# Reading a nanobody interface, mutant by mutant

The target is an HTH hxlR-type domain-containing protein from Bacteroidota.

Target sequence: MSTKIKEHSSNAHNLRVLADHCQVNEVLKSIGPRWKMQILFCISKEVYQFSRLKKVFPSISDQILGKRLCELVKENLTVKNEIPDTVPLQYKYEVTAKGMALLEIVQQLHLWGLKDWNINR

Starting nanobody, numbered sequentially rather than by an antibody scheme: EVQLLESGGGEVQPGGSLRLSCAASGFTFGYYVMSWYRQAPGKQREWVSTITVLGFTLYAESVKGRFTISRDNAKNTLYLQMSSLRAEDTAVYYCAKTKGRFFQFGYGSSAFDYWGQGTLVTVKP

A model of the two together, with the target as the first chain:
């Protein structure tokens, strides 16, 4: 009958961790992985198949590219669709409205980092 | 080999307009953030405007509302439409490309690795 005390202690710890959870930090973790936002941009510019993305990013492993594409789908930043009338069946990735809105934010963040805040201000 | 070739400079009266062009070659133009900088005689090179890979734009306060940056990726060309020109806009104008593709991090002018030779804009008093 000690599982109740241990389970309640674990639940109380988990709730304290969740209470300290910053939404901005989680978004930054989500967009920070290597190549992830660059892949999302490329898909938005019709570089939307695995093989085409490999050509744009020749140093990425197949495992890492697959992982990034899976993350983008799971997070509803892209959808994976069949390409009609292909034999064998091929797939393309398409950016969602959420993915496009994120890319706009990423560009503003990029411009913020590029700007020289110390000159003339 | 990366090349950036500015044109369109010249003399203009105050309140006048000019359109600068920057012809780009030697890289995939649409993958790079592009900027205009200017340098007046005896002064440091000054940031003017930036346009991102998806076309989002940002301007220095001194030119906001008077200058418009644009790009034509099909023609590999960057533009700066300047209007309501003032004497303090007199400078050599340079286009620049970022060191890396897409969203590569950088700070100020050190984020840029290739610069054109510039085109002179003179606004007469």

Every structure and every effect on binding here is a computed prediction, not a measurement.

## 1. F102L

Binder F102, in CDR3, rests against target Q38, F41, C42, V56 and F57. Would you expect F102L to improve, impair or maintain binding?

Result: It likely impairs binding severely. The mutant has no reliable predicted placement on the target. Leucine is also hydrophobic, but probably cannot cover this patch as a broad aromatic ring does. The starting design remains the parent, the best design so far.

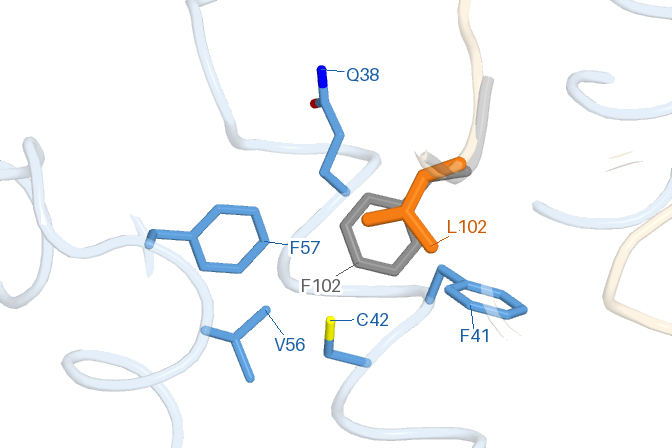
F102L beside target Q38, F41, C42, V56 and F57, with the old side chain gray, the new one orange and target residues blue. Throughout, dashed lines are the polar contacts of just the one model drawn; the text follows the consensus of the predictions, so the two can differ.

## 2. F103Y

Next along CDR3, F103 nestles among target M37, Q38, F41, V106, Q107 and H110. Could F103Y weaken the interaction?

Result: Yes, it likely weakens it greatly, and no dependable bound structure emerges. Tyrosine adds only a hydroxyl, which suggests that this pocket lacks either room or a hydrogen-bond partner for it. The parent stays.

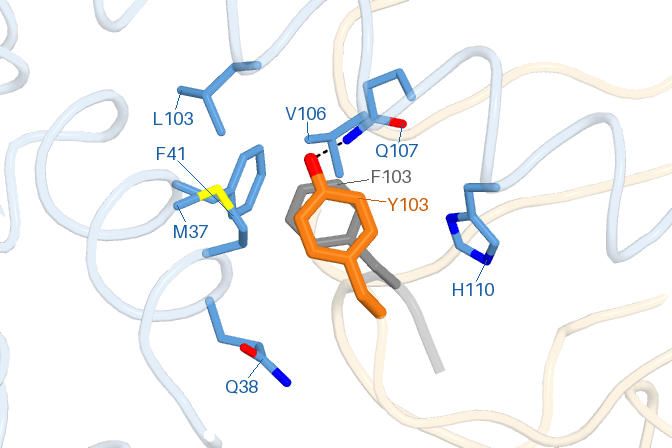
F103Y among target M37, F41, V106 and H110.

## 3. V53L/F56L

In CDR2, V53 touches target F41, and F56 touches target Q108. Suppose you are deciding whether to order V53L/F56L: should it bind better or worse than the parent?

Result: Better; predicted binding improves. L53 keeps the F41 contact and adds a backbone hydrogen bond to target Q107, while L56 reaches target Q107, Q108 and L111. The leucines may fit the helical surface more closely, though neither can be credited alone. This mutant becomes the parent.

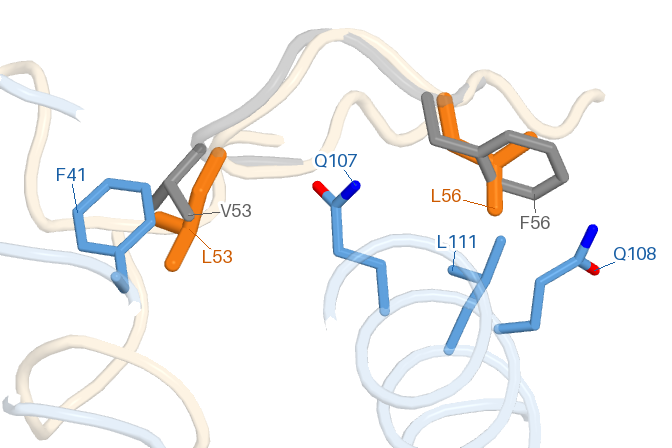
V53L/F56L with target F41, Q107, Q108 and L111.

## 4. L58D

CDR2 residue L58 lies against target L111. How does predicted affinity change with L58D?

Result: Predicted affinity rises. D58 still touches L111 and forms a salt bridge with target K115, while binder L54 gains contact with target K45. Pairing a carboxylate with the nearby lysine plausibly explains the gain. L58D is carried forward.

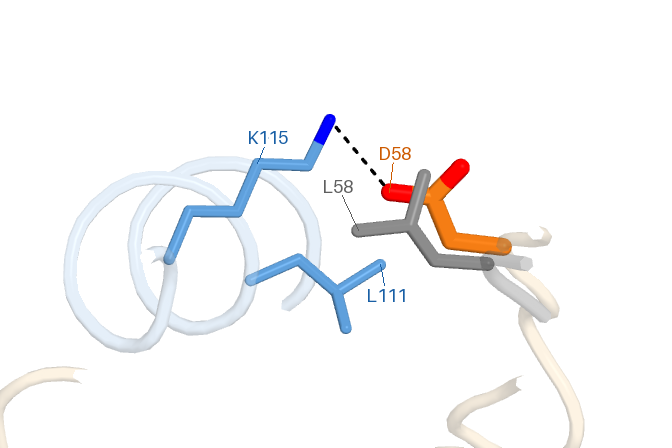
L58D beside target L111 and K115.

## 5. F103V

In this parent, binder F103 contacts target M37, Q38, F41, V106 and H110. Which tag fits F103V: better, worse or tie?

Result: Worse, by a large predicted margin. Valine only grazes target Q38, V106 and H110. Contacts shift elsewhere too, and binder G108 loses its backbone hydrogen bond with target L114. The short, branched side chain probably leaves the pocket underfilled. The parent keeps F103.

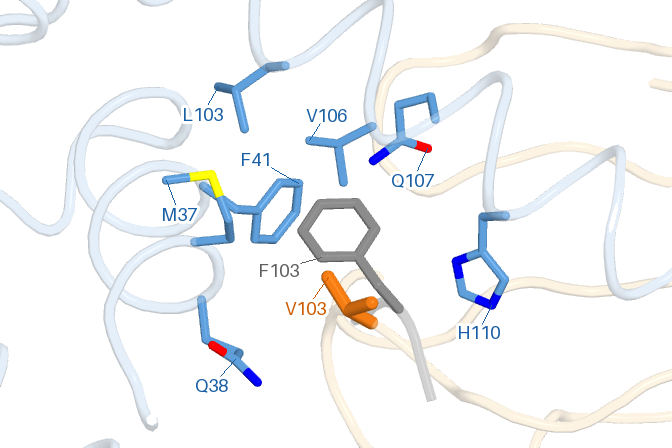
F103V with target M37, Q38, F41, V106 and H110.

## 6. F103S

F103S puts a small polar side chain where the binder's ring meets target M37, Q38, F41, V106 and H110. Do you estimate that it improves, impairs or maintains binding?

Result: It likely impairs binding sharply. Serine merely brushes target H110, and apparently supplies neither the bulk nor the nonpolar surface that suits this site. The mutation is dropped.

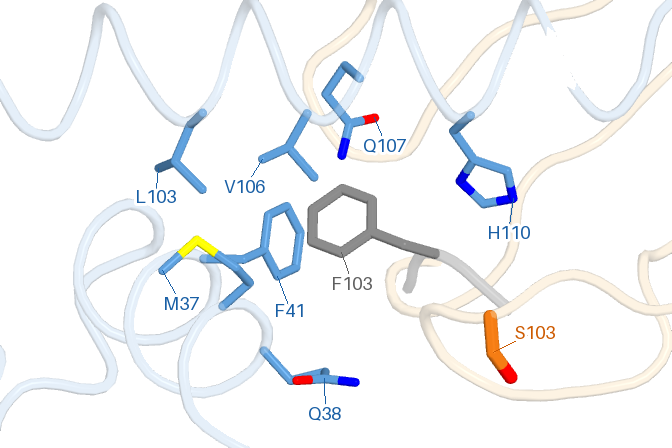
F103S amid target M37, F41, V106 and H110.

## 7. L54F/Q104E

CDR2 residue L54 contacts target F41, K45, L103 and Q107, with a backbone hydrogen bond to Q107. CDR3 residue Q104 makes a backbone hydrogen bond to target H110. Could L54F/Q104E weaken the interaction?

Result: Yes, it likely does. F54 touches the same residues but loses its hydrogen bond, and binder T52 no longer packs against Q107. Binder E104 retains the H110 bond. The bulkier ring may displace CDR2, but the new charge could also contribute. The parent stands.

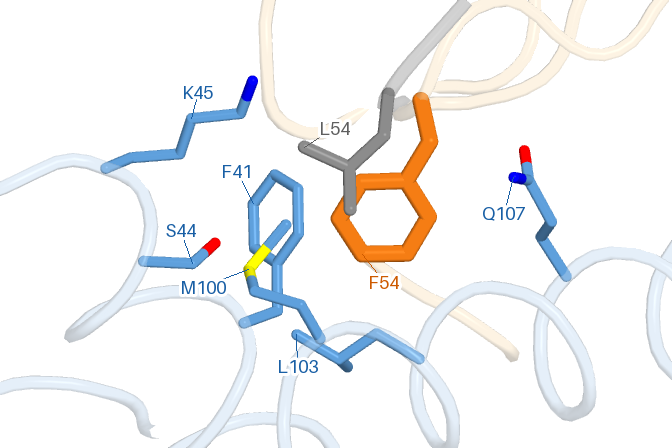
L54F beside target F41, K45, L103 and Q107.

## 8. T52G

T52, in CDR2, hydrogen-bonds to target Q107 and leans on both Q107 and L111. If you ordered T52G, would you expect better or worse binding than the parent's?

Result: Better; modelled binding improves. Glycine itself scarcely meets the target, but binder G55 and L56 gain backbone hydrogen bonds to Q107. Binder L54 trades target K45 for E104, and some other packing is lost. Removing the side chain may let the loop settle around Q107. This mutant is the new parent.

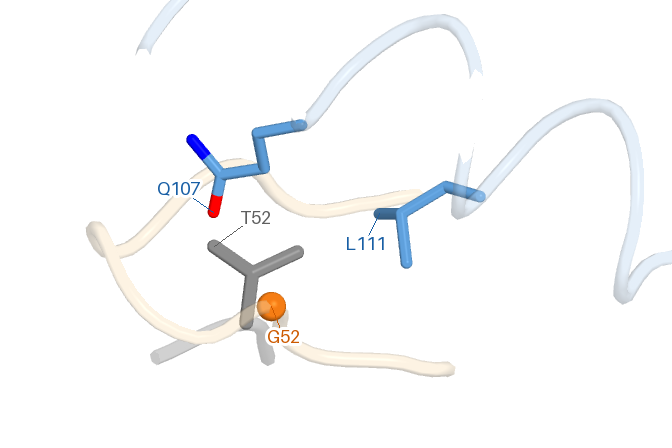
T52G near target Q107 and L111.

## 9. D58E

Binder D58 forms a salt bridge with target K115. What happens to predicted affinity when D58E lengthens the side chain?

Result: Predicted affinity holds steady. E58 keeps the bridge and touches target L111, while binder W47 loses contact with K115 and binder Y107 with target D116. Charge seems to matter more than length here. The parent retains D58.

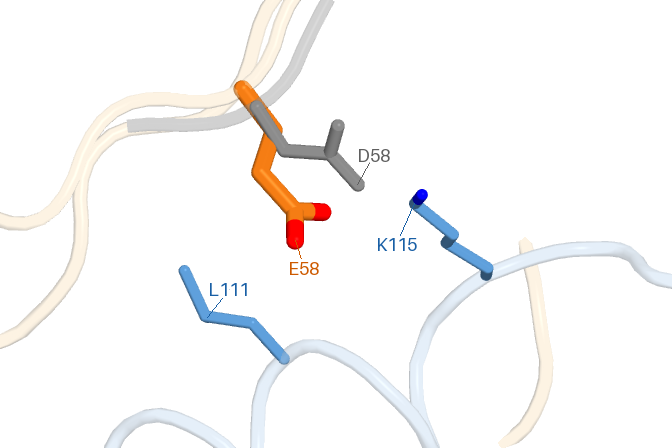
D58E beside target L111 and K115.

## 10. Y107S

CDR3 residue Y107 hydrogen-bonds to target loop residues D116 and N118, and rests on D116. Would you tag Y107S better, worse or tie?

Result: A predicted tie. Serine only skims target G113, L114 and K115. The tyrosine's hydrogen bonds may add little because water can satisfy the same groups. The parent is unchanged.

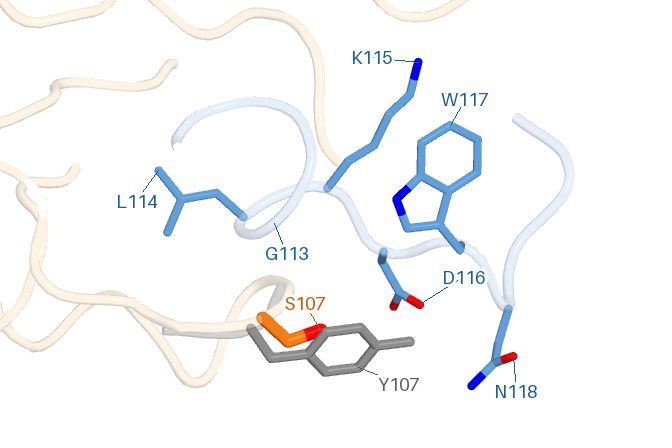
Y107S along target residues G113 to N118.

## 11. L53A

Binder L53 sits against target F41 and makes a backbone hydrogen bond to target Q107. Is L53A likely to improve, impair or maintain binding?

Result: It likely impairs binding greatly. Alanine still touches F41, but its backbone bonds to target K45 instead, and binder F102 loses target Q38 and C42. Leucine's bulk may help seat both CDR2 and CDR3. L53 stays.

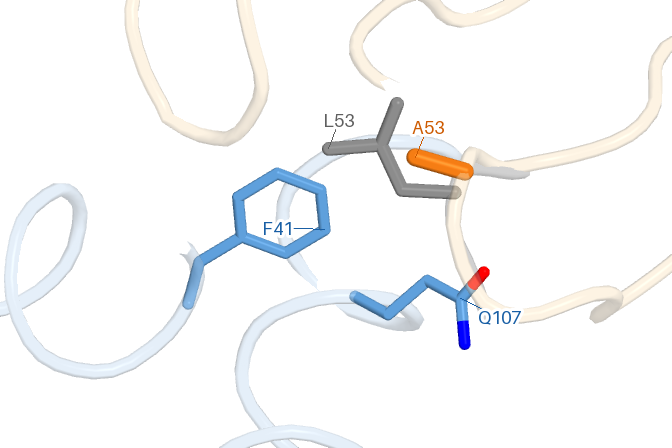
L53A with target F41 and Q107.

## 12. V33M

V33, in CDR1, contacts target L111 and L114. Could V33M weaken the interaction?

Result: Yes, it likely weakens it. Methionine keeps those contacts and adds target H110, and binder F112 now reaches L114. The contacts do not explain the decline. The parent keeps valine.

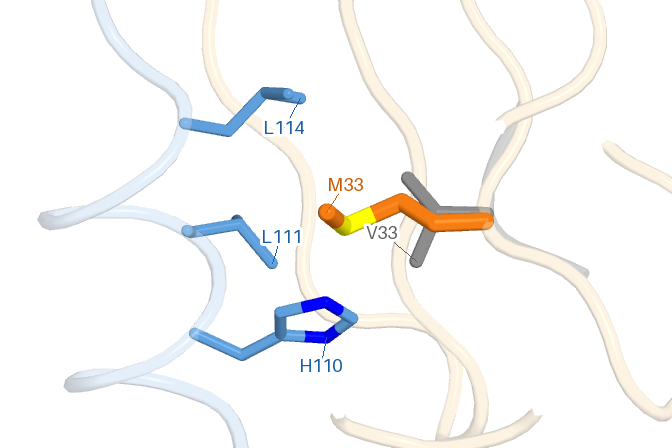
V33M beside target H110, L111 and L114.

## 13. G106L

CDR3 residue G106 makes only glancing contact with target G113 and L114. Before ordering G106L, would you bet on better or worse binding?

Result: Neither; predicted binding is about the same. Leucine finds no lasting partner. Binder R101 and F105 gain packing on target V56 and H110 respectively, perhaps offsetting lost hydrogen bonds from binder Y107 to target D116 and binder G108 to target L114. The mutation is not kept.

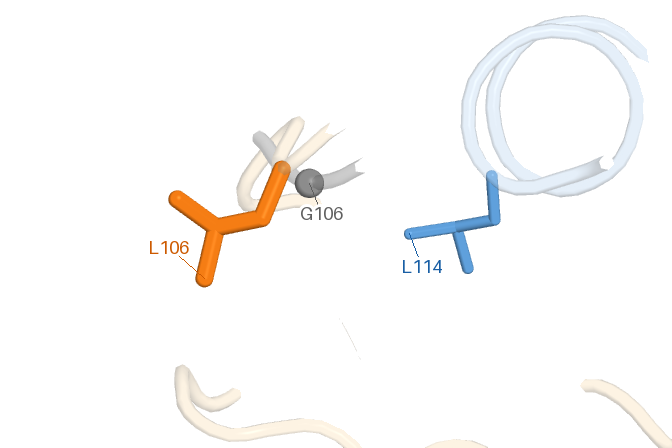
G106L near target L114.

## 14. F103H

Binder F103 now contacts target M37, F41, L103, V106 and H110. How does predicted affinity respond to F103H?

Result: Predicted affinity falls steeply. Histidine touches target F41, V106 and Q107 but gives up M37, L103 and H110. Its ring is probably too small and polar for this largely hydrophobic pocket. The parent stays.

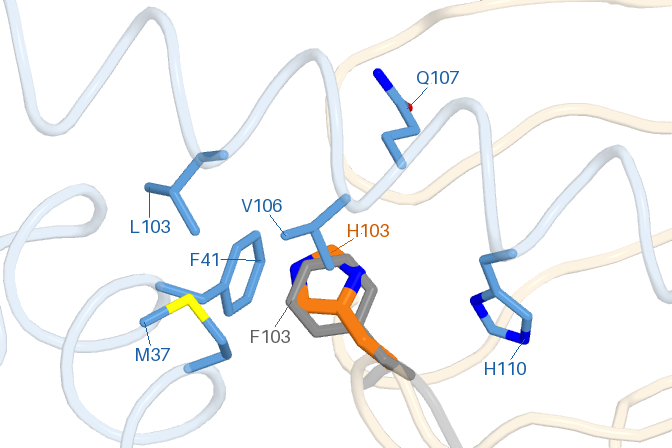
F103H among target M37, F41, L103, V106, Q107 and H110.

## 15. V33A/Q104I

Binder V33 touches target L111 and L114, and binder Q104 has a backbone hydrogen bond to target H110. Is V33A/Q104I better, worse or a tie?

Result: Far worse in the prediction, with no trustworthy bound arrangement. Alanine might leave a gap, or branched isoleucine might strain CDR3, but their effects cannot be separated. Neither is kept.

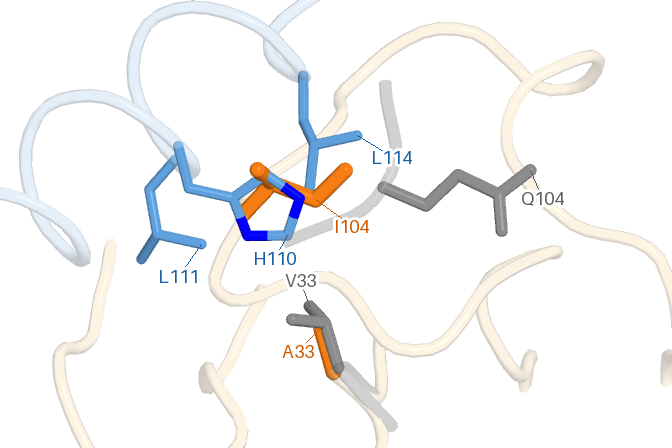
V33A/Q104I laid onto the parent's pose, with target H110, L111 and L114.

## 16. L54N/G55H

Binder L54 contacts target F41, L103, E104 and Q107, and both it and neighbouring G55 make backbone hydrogen bonds to Q107. Should L54N/G55H improve, impair or maintain binding?

Result: It likely impairs binding. N54 touches only Q107, H55 makes no consistent contact, and binder positions 54 to 56 lose their backbone bonds to Q107. Lost hydrophobic packing, lost glycine flexibility or both could be responsible. The parent stands.

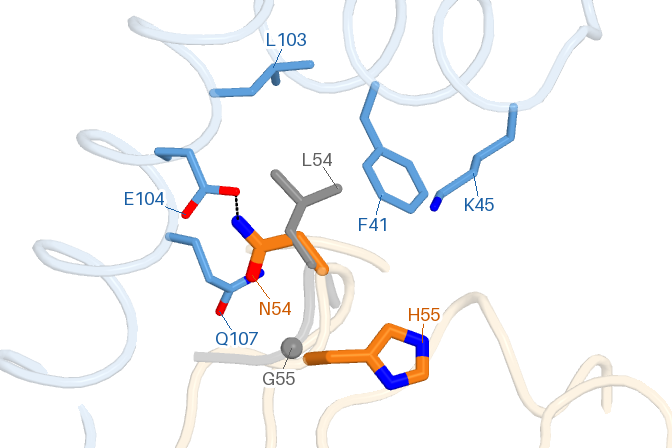
L54N/G55H near target F41, K45, L103, E104 and Q107.

## 17. L54P

L54P replaces the same binder leucine, which spans target F41, L103, E104 and Q107. Could it weaken the interaction?

Result: Yes, it likely weakens it drastically, and the mutant's position on the target becomes uncertain. Proline restricts the backbone and lacks an amide hydrogen, so it probably disrupts the turn around Q107 as well as removing leucine's packing. L54 stays.

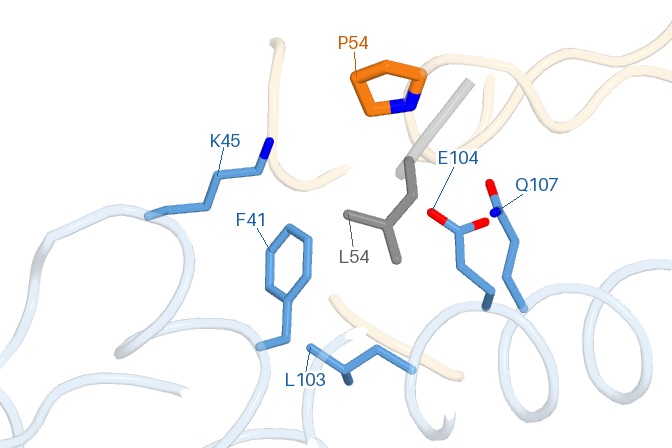
L54P laid onto the parent's pose, with target F41, K45, L103, E104 and Q107.

## 18. G106N/Y107F

Binder G106 brushes target G113 and L114, while binder Y107 hydrogen-bonds to target D116 and N118. If you ordered G106N/Y107F, should it bind better or worse than the parent?

Result: Neither; computed binding is about the same. Neither new residue holds a target contact, and binder G108 loses its backbone bond with L114, although binder Y31 gains target V56. This stretch of CDR3 again seems to contribute little. The parent is retained.

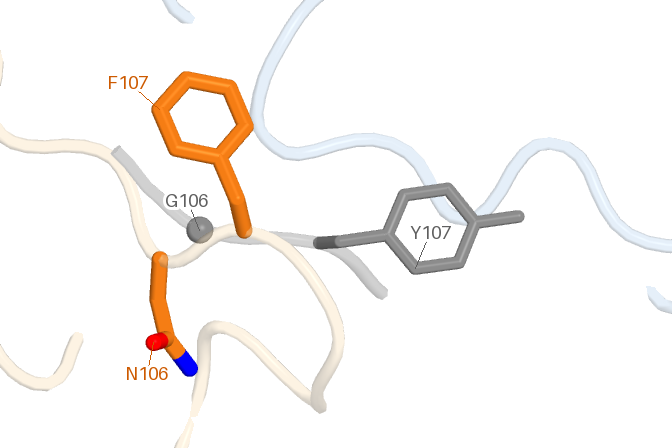
G106N/Y107F with the parent laid onto the new pose and no target residue close enough to draw.

## What the predictions favor

The best design carries T52G/V53L/F56L/L58D. Its interface is confidently modelled, and it is predicted to bind far better than the starting nanobody.

Final sequence: EVQLLESGGGEVQPGGSLRLSCAASGFTFGYYVMSWYRQAPGKQREWVSTIGLLGLTDYAESVKGRFTISRDNAKNTLYLQMSSLRAEDTAVYYCAKTKGRFFQFGYGSSAFDYWGQGTLVTVKP

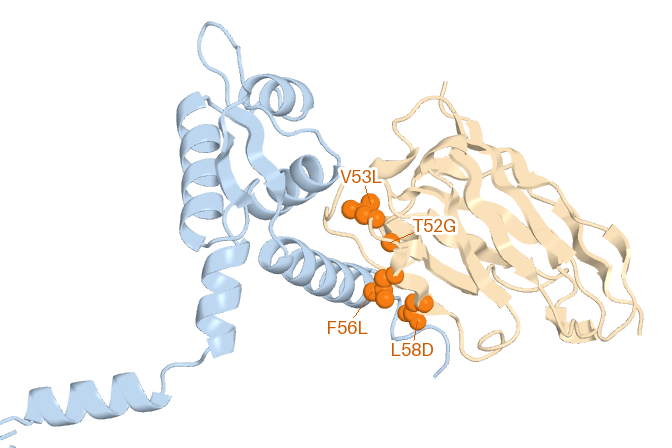
The final complex, with the target pale blue, the binder pale orange and side chains that differ from the start as orange spheres.

The predictions favor phenylalanines at binder positions 102 and 103, both against target F41, with F103 also reaching target M37, L103, V106 and H110. Avoid leucine at 102, and smaller or more polar side chains at 103, even aromatic ones.

In CDR2, they favor leucines at 53 and 54 against target F41, and glycine at 52, which appears to let the backbone from 53 to 56 hydrogen-bond to target Q107. Binder G55 and L56 belong to this arrangement, though neither is tested alone. Avoid alanine at 53 and proline at 54. Binder position 58 does best with an acidic side chain of either length, facing target K115.

At binder position 33, compact valine is preferred to methionine against target L111 and L114. Binder positions 106 and 107 accept every substitution tried without a predicted gain, so the priorities are hydrophobic packing around target F41, backbone hydrogen bonds to target Q107 and a negative charge beside target K115.